An arginine on a loop of the target, offering both a positive charge and a long flank to lean against, marks one edge of our site. The target is MobA, a molybdopterin-guanine dinucleotide biosynthesis protein from Burkholderiales, and our partner for it is an 89-residue minibinder. Every structure and every effect on binding here comes from computer prediction, not measurement.

The target sequence: MKAVPVVVVLAAGAGTRFTGHPHKLTQPFANSTVLGTTLAQVKAAGMPLVVVTTPPLQDTLTLWVAREDVVVVPEAPRLRAGAPSPLGMGYSIAAGVRARGDAPGWMVLPGDMPLVQPGTLRAVVEGLTHHPIAYAQYRGRRGHPVAFAAELFSELATLTGDVGARRIVARYPSLAVDVHDPGVLMDLDTEDDLQRLREMEPGRPHSPPQPEGRATPA

The starting binder: SRDLANLAEVNRQKDAVQAELRVAFLKVVAYRRMGPGGARQAARYEARMRELEARLDELNRRARKYKRLLKERDPELARRLADKYDLND

This is the structural model for those sequences.
Amino acid sequence: MKAVPVVVVLAAGAGTRFTGHPHKLTQPFANSTVLGTTLAQVKAAGMPLVVVTTPPLQDTLTLWVAREDVVVVPEAPRLRAGAPSPLGMGYSIAAGVRARGDAPGWMVLPGDMPLVQPGTLRAVVEGLTHHPIAYAQYRGRRGHPVAFAAELFSELATLTGDVGARRIVARYPSLAVDVHDPGVLMDLDTEDDLQRLREMEPGRPHSPPQPEGRATPA
Amino acid sequence: SRDLANLAEVNRQKDAVQAELRVAFLKVVAYRRMGPGGARQAARYEARMRELEARLDELNRRARKYKRLLKERDPELARRLADKYDLND
Repeated sequence: MKAVPVVVVLAAGAGTRFTGHPHKLTQPFANSTVLGTTLAQVKAAGMPLVVVTTPPLQDTLTLWVAREDVVVVPEAPRLRAGAPSPLGMGYSIAAGVRARGDAPGWMVLPGDMPLVQPGTLRAVVEGLTHHPIAYAQYRGRRGHPVAFAAELFSELATLTGDVGARRIVARYPSLAVDVHDPGVLMDLDTEDDLQRLREMEPGRPHSPPQPEGRATPA
Repeated sequence: SRDLANLAEVNRQKDAVQAELRVAFLKVVAYRRMGPGGARQAARYEARMRELEARLDELNRRARKYKRLLKERDPELARRLADKYDLND
């Protein structure tokens, strides 16, 4: 009986507000939000998930995720005096893994990657059949998601700070899963590019029209 | 080392092609979201992506060649730079 790893969706980053929105993950995208679209890809893959988030985003997840599948972590401080915060990407991964500690494995997916296809998620999970780690790769460049077998629980559950799983990947045999999915490289840090593409298209306005200076035909 | 210089140049070319591929892919996504009205432009950028992918395949073959030559001809340098140039096999 082949159990399915749990997708740990990371939605606890500091989040830089876009114009008029609290976090980039709540930006409109594909008749949903960036995060909502990312979650839809996981659901379309037929995989269980847990979302690691912070209190400001917790209530927005009720459209997509049952309450028991949400893990809330403190928001990382920016101006803390003293020692560096234990919070960050590593802490968030650890929190999600601990919340599903009896899972047959975990697949880490950032919440800002709405273009990763469901078939990619399934292909990466299949890589765990013979390797303790598998990750998506597109045309020679490593991307997301990254999947981990259950034997790596202790390594993942003790991650702290903003250090991701890179050291764990370097320590164990891993499989690069070549996929025909450029979305594995496309976090939404390029939403300015998407906004520019929308503004360049004549069909659907998302911003105010140009000035109405039609009176100067001369 | 000549092999290292060649590998560095290939890596620079791969980065440039990846940047172009990112733009082309975002255009495909944008035009597909327009529905039928964007289908022709989406197809144009899908064709551009196939060209860029073929270029990356060639560059990846060249990178593997120079990595192999570097490991054979200067194994101490290859060990020292293994993480930077992904030479760990």

That arginine is the target's R139, and the binder's second helix meets it with E53, D57 and N60. The binder's first helix runs from the target's R141 across a hydrophobic patch formed by L115, P182, M186 and L197.

## Position 25

We begin with F to I at position 25, and this variant's predicted engagement with the target fades. The binder's F25 rests against the target's L115, P182 and M186, whereas isoleucine yields no reliable pose. A shorter, branched side chain probably cannot cover what the flat ring does.

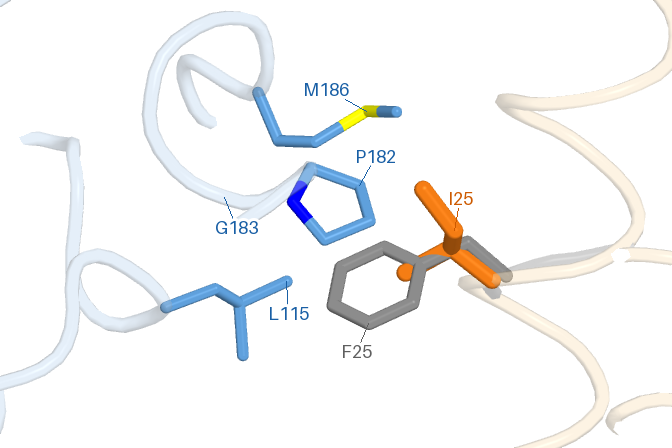
F to I at position 25, overlaid on the earlier pose, with the old side chain gray, the new one orange and target L115, P182, G183 and M186 blue. The close-ups each come from a single predicted structure, whose polar contacts are dashed; only those that persist from model to model count as bonds in the text.

## Positions 29 and 30

All told, the variant with V to L at position 29 and A to Y at position 30 is predicted to bind more weakly. The original residues sit against the target's L115 and L197, while their larger replacements only graze Q117 and P205. The binder shifts, losing its D15 salt bridge to the target's R141. The added bulk may not fit, though we cannot single out either substitution.

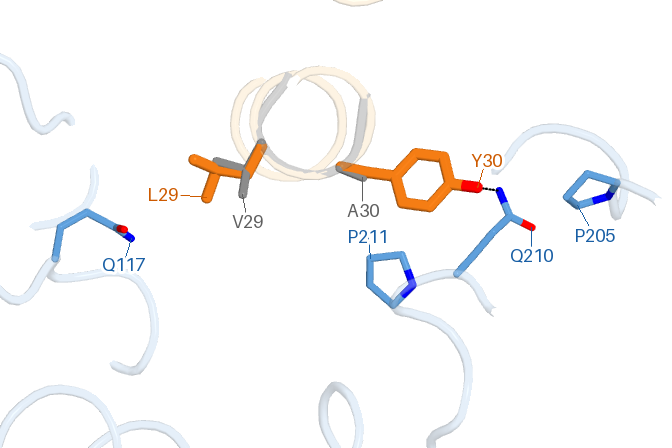
V to L at position 29 and A to Y at position 30, with the old binder overlaid on the new pose, near target Q117 and P205.

## Positions 25, 26 and 27

Next come F to H at position 25, L to M at position 26 and K to N at position 27, and predicted binding worsens sharply. The contacts of F25 with the hydrophobic patch, and of L26 with the target's L197, give way to an uncertain pose. Polar histidine may suit that greasy surface poorly, but its effect is not isolated.

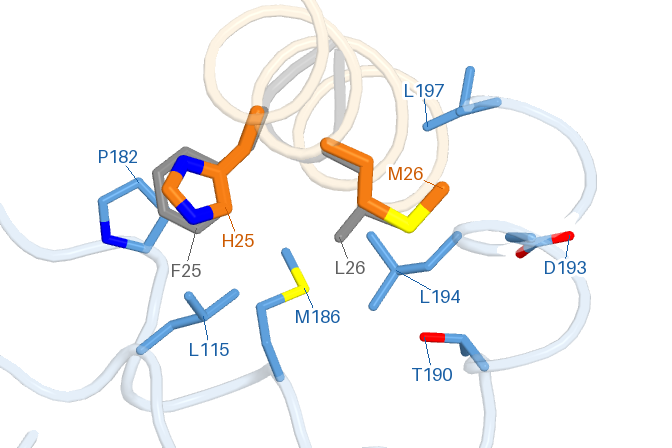
F to H at position 25 and L to M at position 26, overlaid on the earlier pose, near target L115, P182, M186 and L197.

## Position 15

According to the prediction, the variant with D to R at position 15 binds worse than the running best. The binder's aspartate forms a salt bridge with the target's R141, and with arginine there is no dependable pose. Attraction has presumably become repulsion.

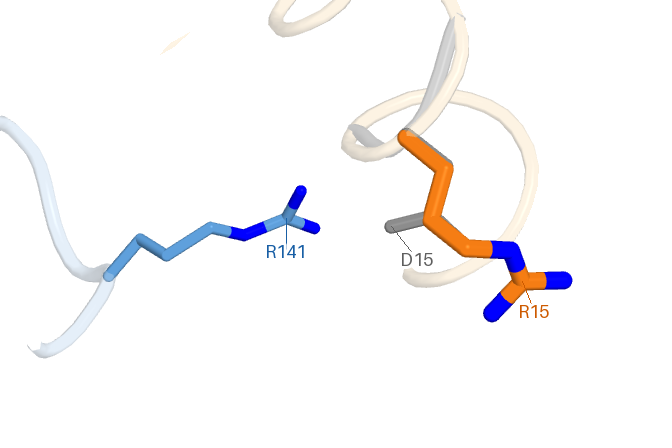
D to R at position 15, overlaid on the earlier pose, beside target R141.

## Positions 22, 31 and 34

With R to Q at position 22, Y to G at position 31 and M to V at position 34, predicted engagement fades badly. Of these, only R22 has a steady contact beforehand, with the target's M186, and the variant finds no trustworthy placement. Glycine and valine may also weaken the first helix, so the cause stays open.

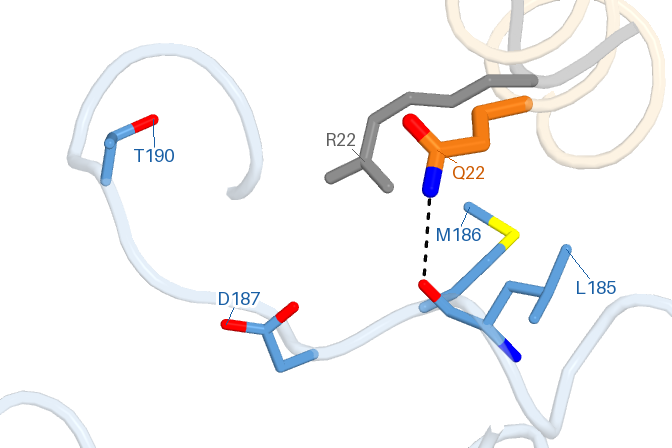
R to Q at position 22, near target L185, M186, D187 and T190.

## Position 53

The variant with E to Y at position 53 is predicted to bind much more weakly. The binder's E53 lies against the target's Y138 and R139, hydrogen bonding to the first and forming a salt bridge with the second. Tyrosine leaves the pose unresolved, probably because a bulky neutral ring cannot stand in for that carboxylate.

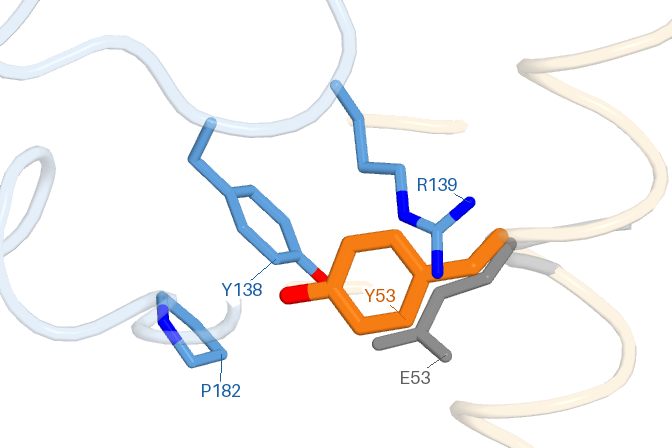
E to Y at position 53, overlaid on the earlier pose, near target Y138, R139 and P182.

## Position 42

For A to L at position 42, predicted binding improves. Neither residue, on the second helix, makes steady contact with the target. Elsewhere, the binder's R22 gains a salt bridge to the target's D187, and L26 reaches D193. The effect appears indirect, and the contacts do not tell us how it arises. This variant becomes the running best.

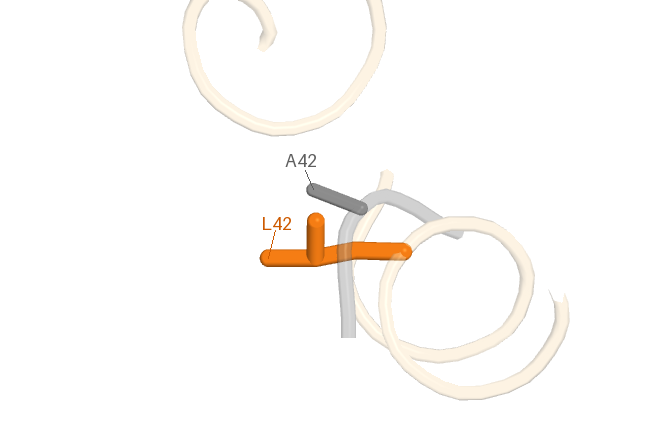
A to L at position 42, with no target residue close enough to show.

## Position 31

The model has the variant with Y to T at position 31 binding worse than the running best. The binder's Y31 now leans on the target's M200, and threonine loses that contact. It is probably too short, and it also favors helices less.

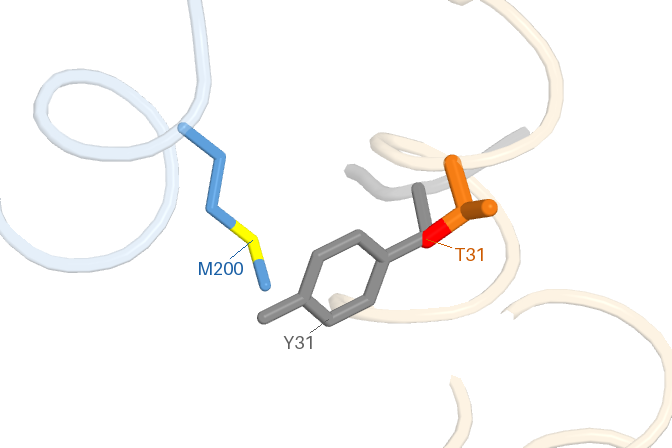
Y to T at position 31, beside target M200.

## Positions 14 and 26

With K to R at position 14 and L to F at position 26, predicted engagement intensifies. The binder's L26 touches the target's D193 and L197, and phenylalanine extends this to L115, M186 and L188, apparently filling the patch more fully. Where lysine had no steady partner, R14 hydrogen bonds to the backbone of the target's G140, though it sits near the like charge of R141. Either substitution could be responsible, and we carry both forward.

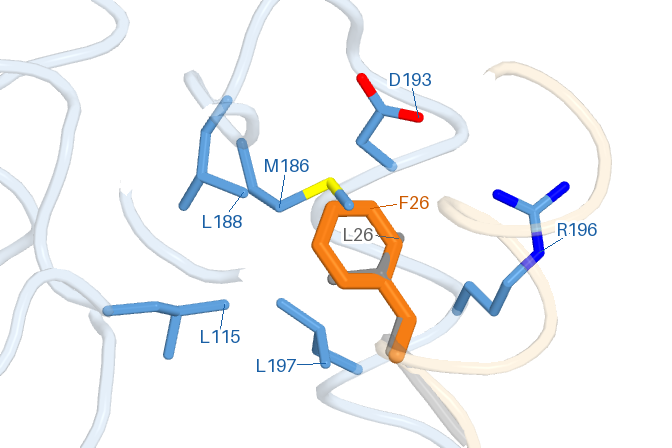
L to F at position 26, among target L115, M186, L188, D193, R196 and L197.

## Positions 53 and 83

Overall, the variant with E to R at position 53 and D to E at position 83 is expected to bind far more weakly. No reliable pose emerges. D83, on the binder's third helix, only brushes the target, so the likelier cause is a positive charge replacing E53 opposite the target's R139.

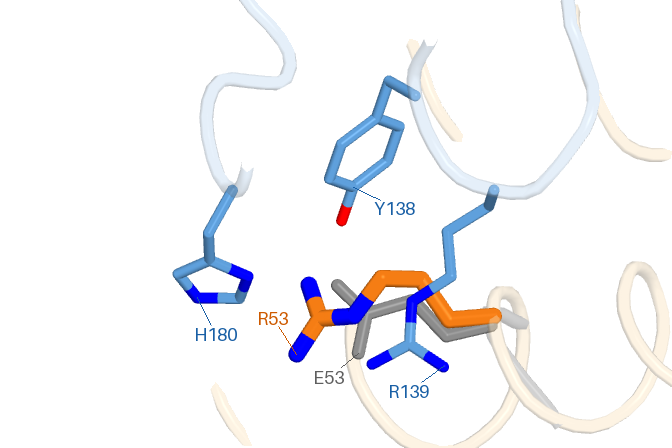
E to R at position 53, overlaid on the earlier pose, near target Y138, R139 and H180.

## Position 15

Now we take D to Y at position 15, and predicted binding worsens. The salt bridge to the target's R141 dwindles to a glancing touch. Together with the arginine result, this suggests that the negative charge itself matters here.

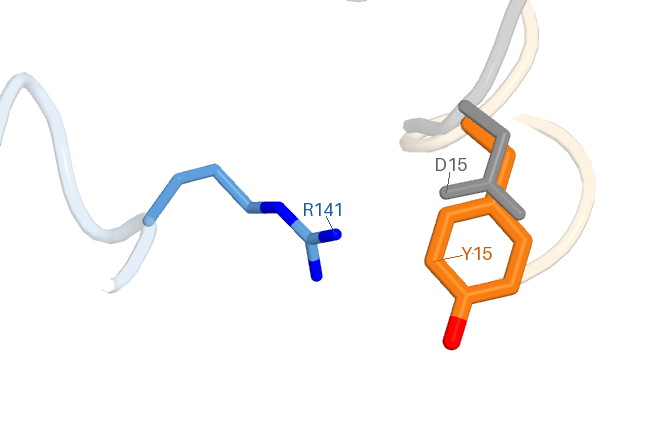
D to Y at position 15, beside target R141.

## Positions 53 and 57

According to the prediction, the variant with E to M at position 53 and D to L at position 57 binds far worse than the running best. Both salt bridges to the target's R139 lose their acids, and the pose becomes uncertain. Hydrophobic side chains seem a poor answer to this arginine, although position 57 is never tested alone.

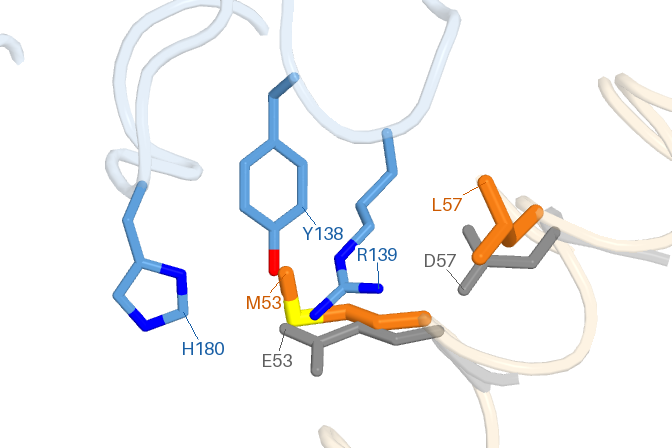
E to M at position 53 and D to L at position 57, overlaid on the earlier pose, near target Y138, R139 and H180.

## Positions 18, 23 and 61

With Q to Y at position 18, V to P at position 23 and R to A at position 61, modelled engagement strengthens. The binder's Q18 hydrogen bonds to the target's R141 and touches L185. Tyrosine instead lies along R141 and hydrogen bonds to the backbone of R139 and R141, while the binder's R14 no longer crowds that positive charge. P23 gives up valine's contact with the target's R196, and position 61 has no steady contact either way. Tyrosine is a plausible but unproven source of the gain, and all three substitutions join the running best.

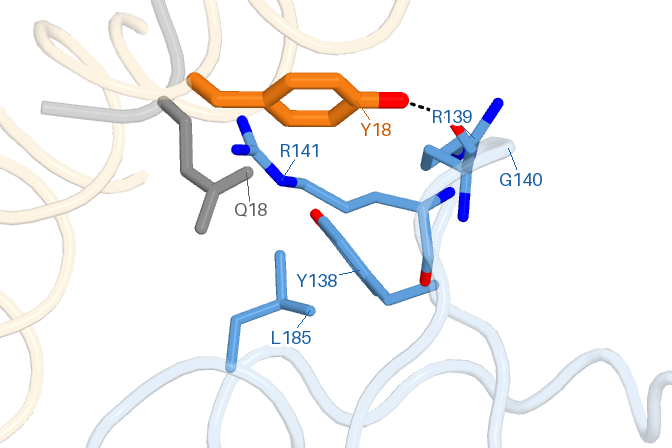
Q to Y at position 18, near target Y138, R139, G140, R141 and L185.

## Positions 14, 22 and 31

All told, the variant with R to S at position 14, R to H at position 22 and Y to L at position 31 is predicted to bind much more weakly. Histidine keeps R22's contact with the target's M186 but loses the salt bridges to D187 and D193, along with a hydrogen bond to the D187 backbone. Leucine still reaches the target's M200, and position 14 is peripheral before and after. That points toward position 22, without isolating it.

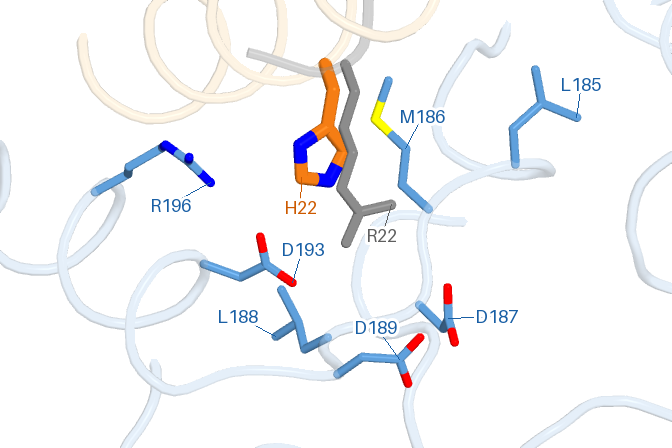
R to H at position 22, near target M186, D187 and D193.

## Position 58

For E to R at position 58, predicted binding holds about level. Neither side chain has a steady target contact, which may explain why reversing the charge matters little. The running best stays unchanged.

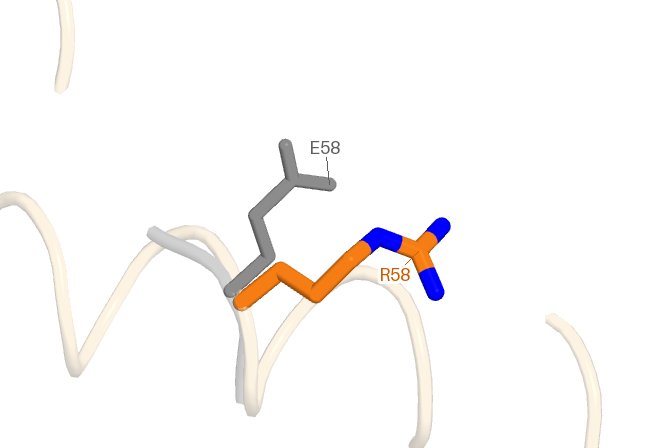
E to R at position 58, with no target residue close enough to show.

## What the target wants

The best design overall is the variant from positions 18, 23 and 61, which also inherits R14, F26 and L42. It is predicted to bind far better than the start, with a confidently modelled interface.

Its sequence: SRDLANLAEVNRQRDAVYAELRPAFFKVVAYRRMGPGGARQLARYEARMRELEARLDELNARARKYKRLLKERDPELARRLADKYDLND

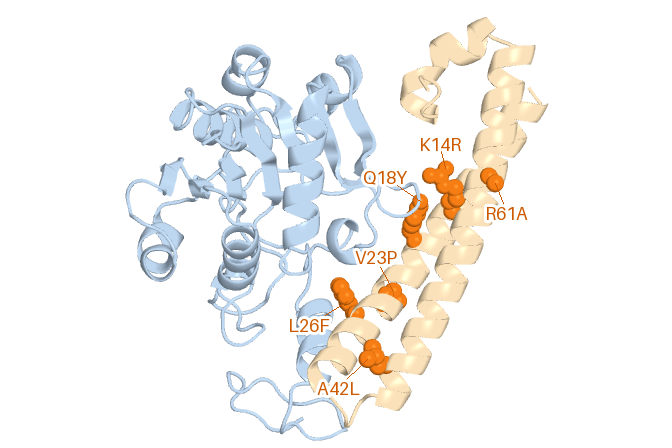
The final complex, with the target pale blue, the binder pale orange and side chains that differ from the start as orange spheres.

The predictions favor a hydrophobic center, with the binder's F25 and F26 covering the target's patch around L115, M186 and L197. Beside them, they favor compact residues at positions 29 and 30, and a side chain at 31 long enough to reach the target's M200.

Around that center, they favor complementary charges: binder D15 for target R141, binder E53 and D57 for R139, and binder R22 for D187 and D193. Tyrosine at 18 appears to suit the arginine loop, and leucine at 42 helps indirectly. The support is clearest at positions 15, 25, 31, 42 and 53, where substitutions are tested alone. What the predictions advise against is removing or reversing those paired charges, giving up the phenylalanine at 25, or enlarging 29 and 30 together.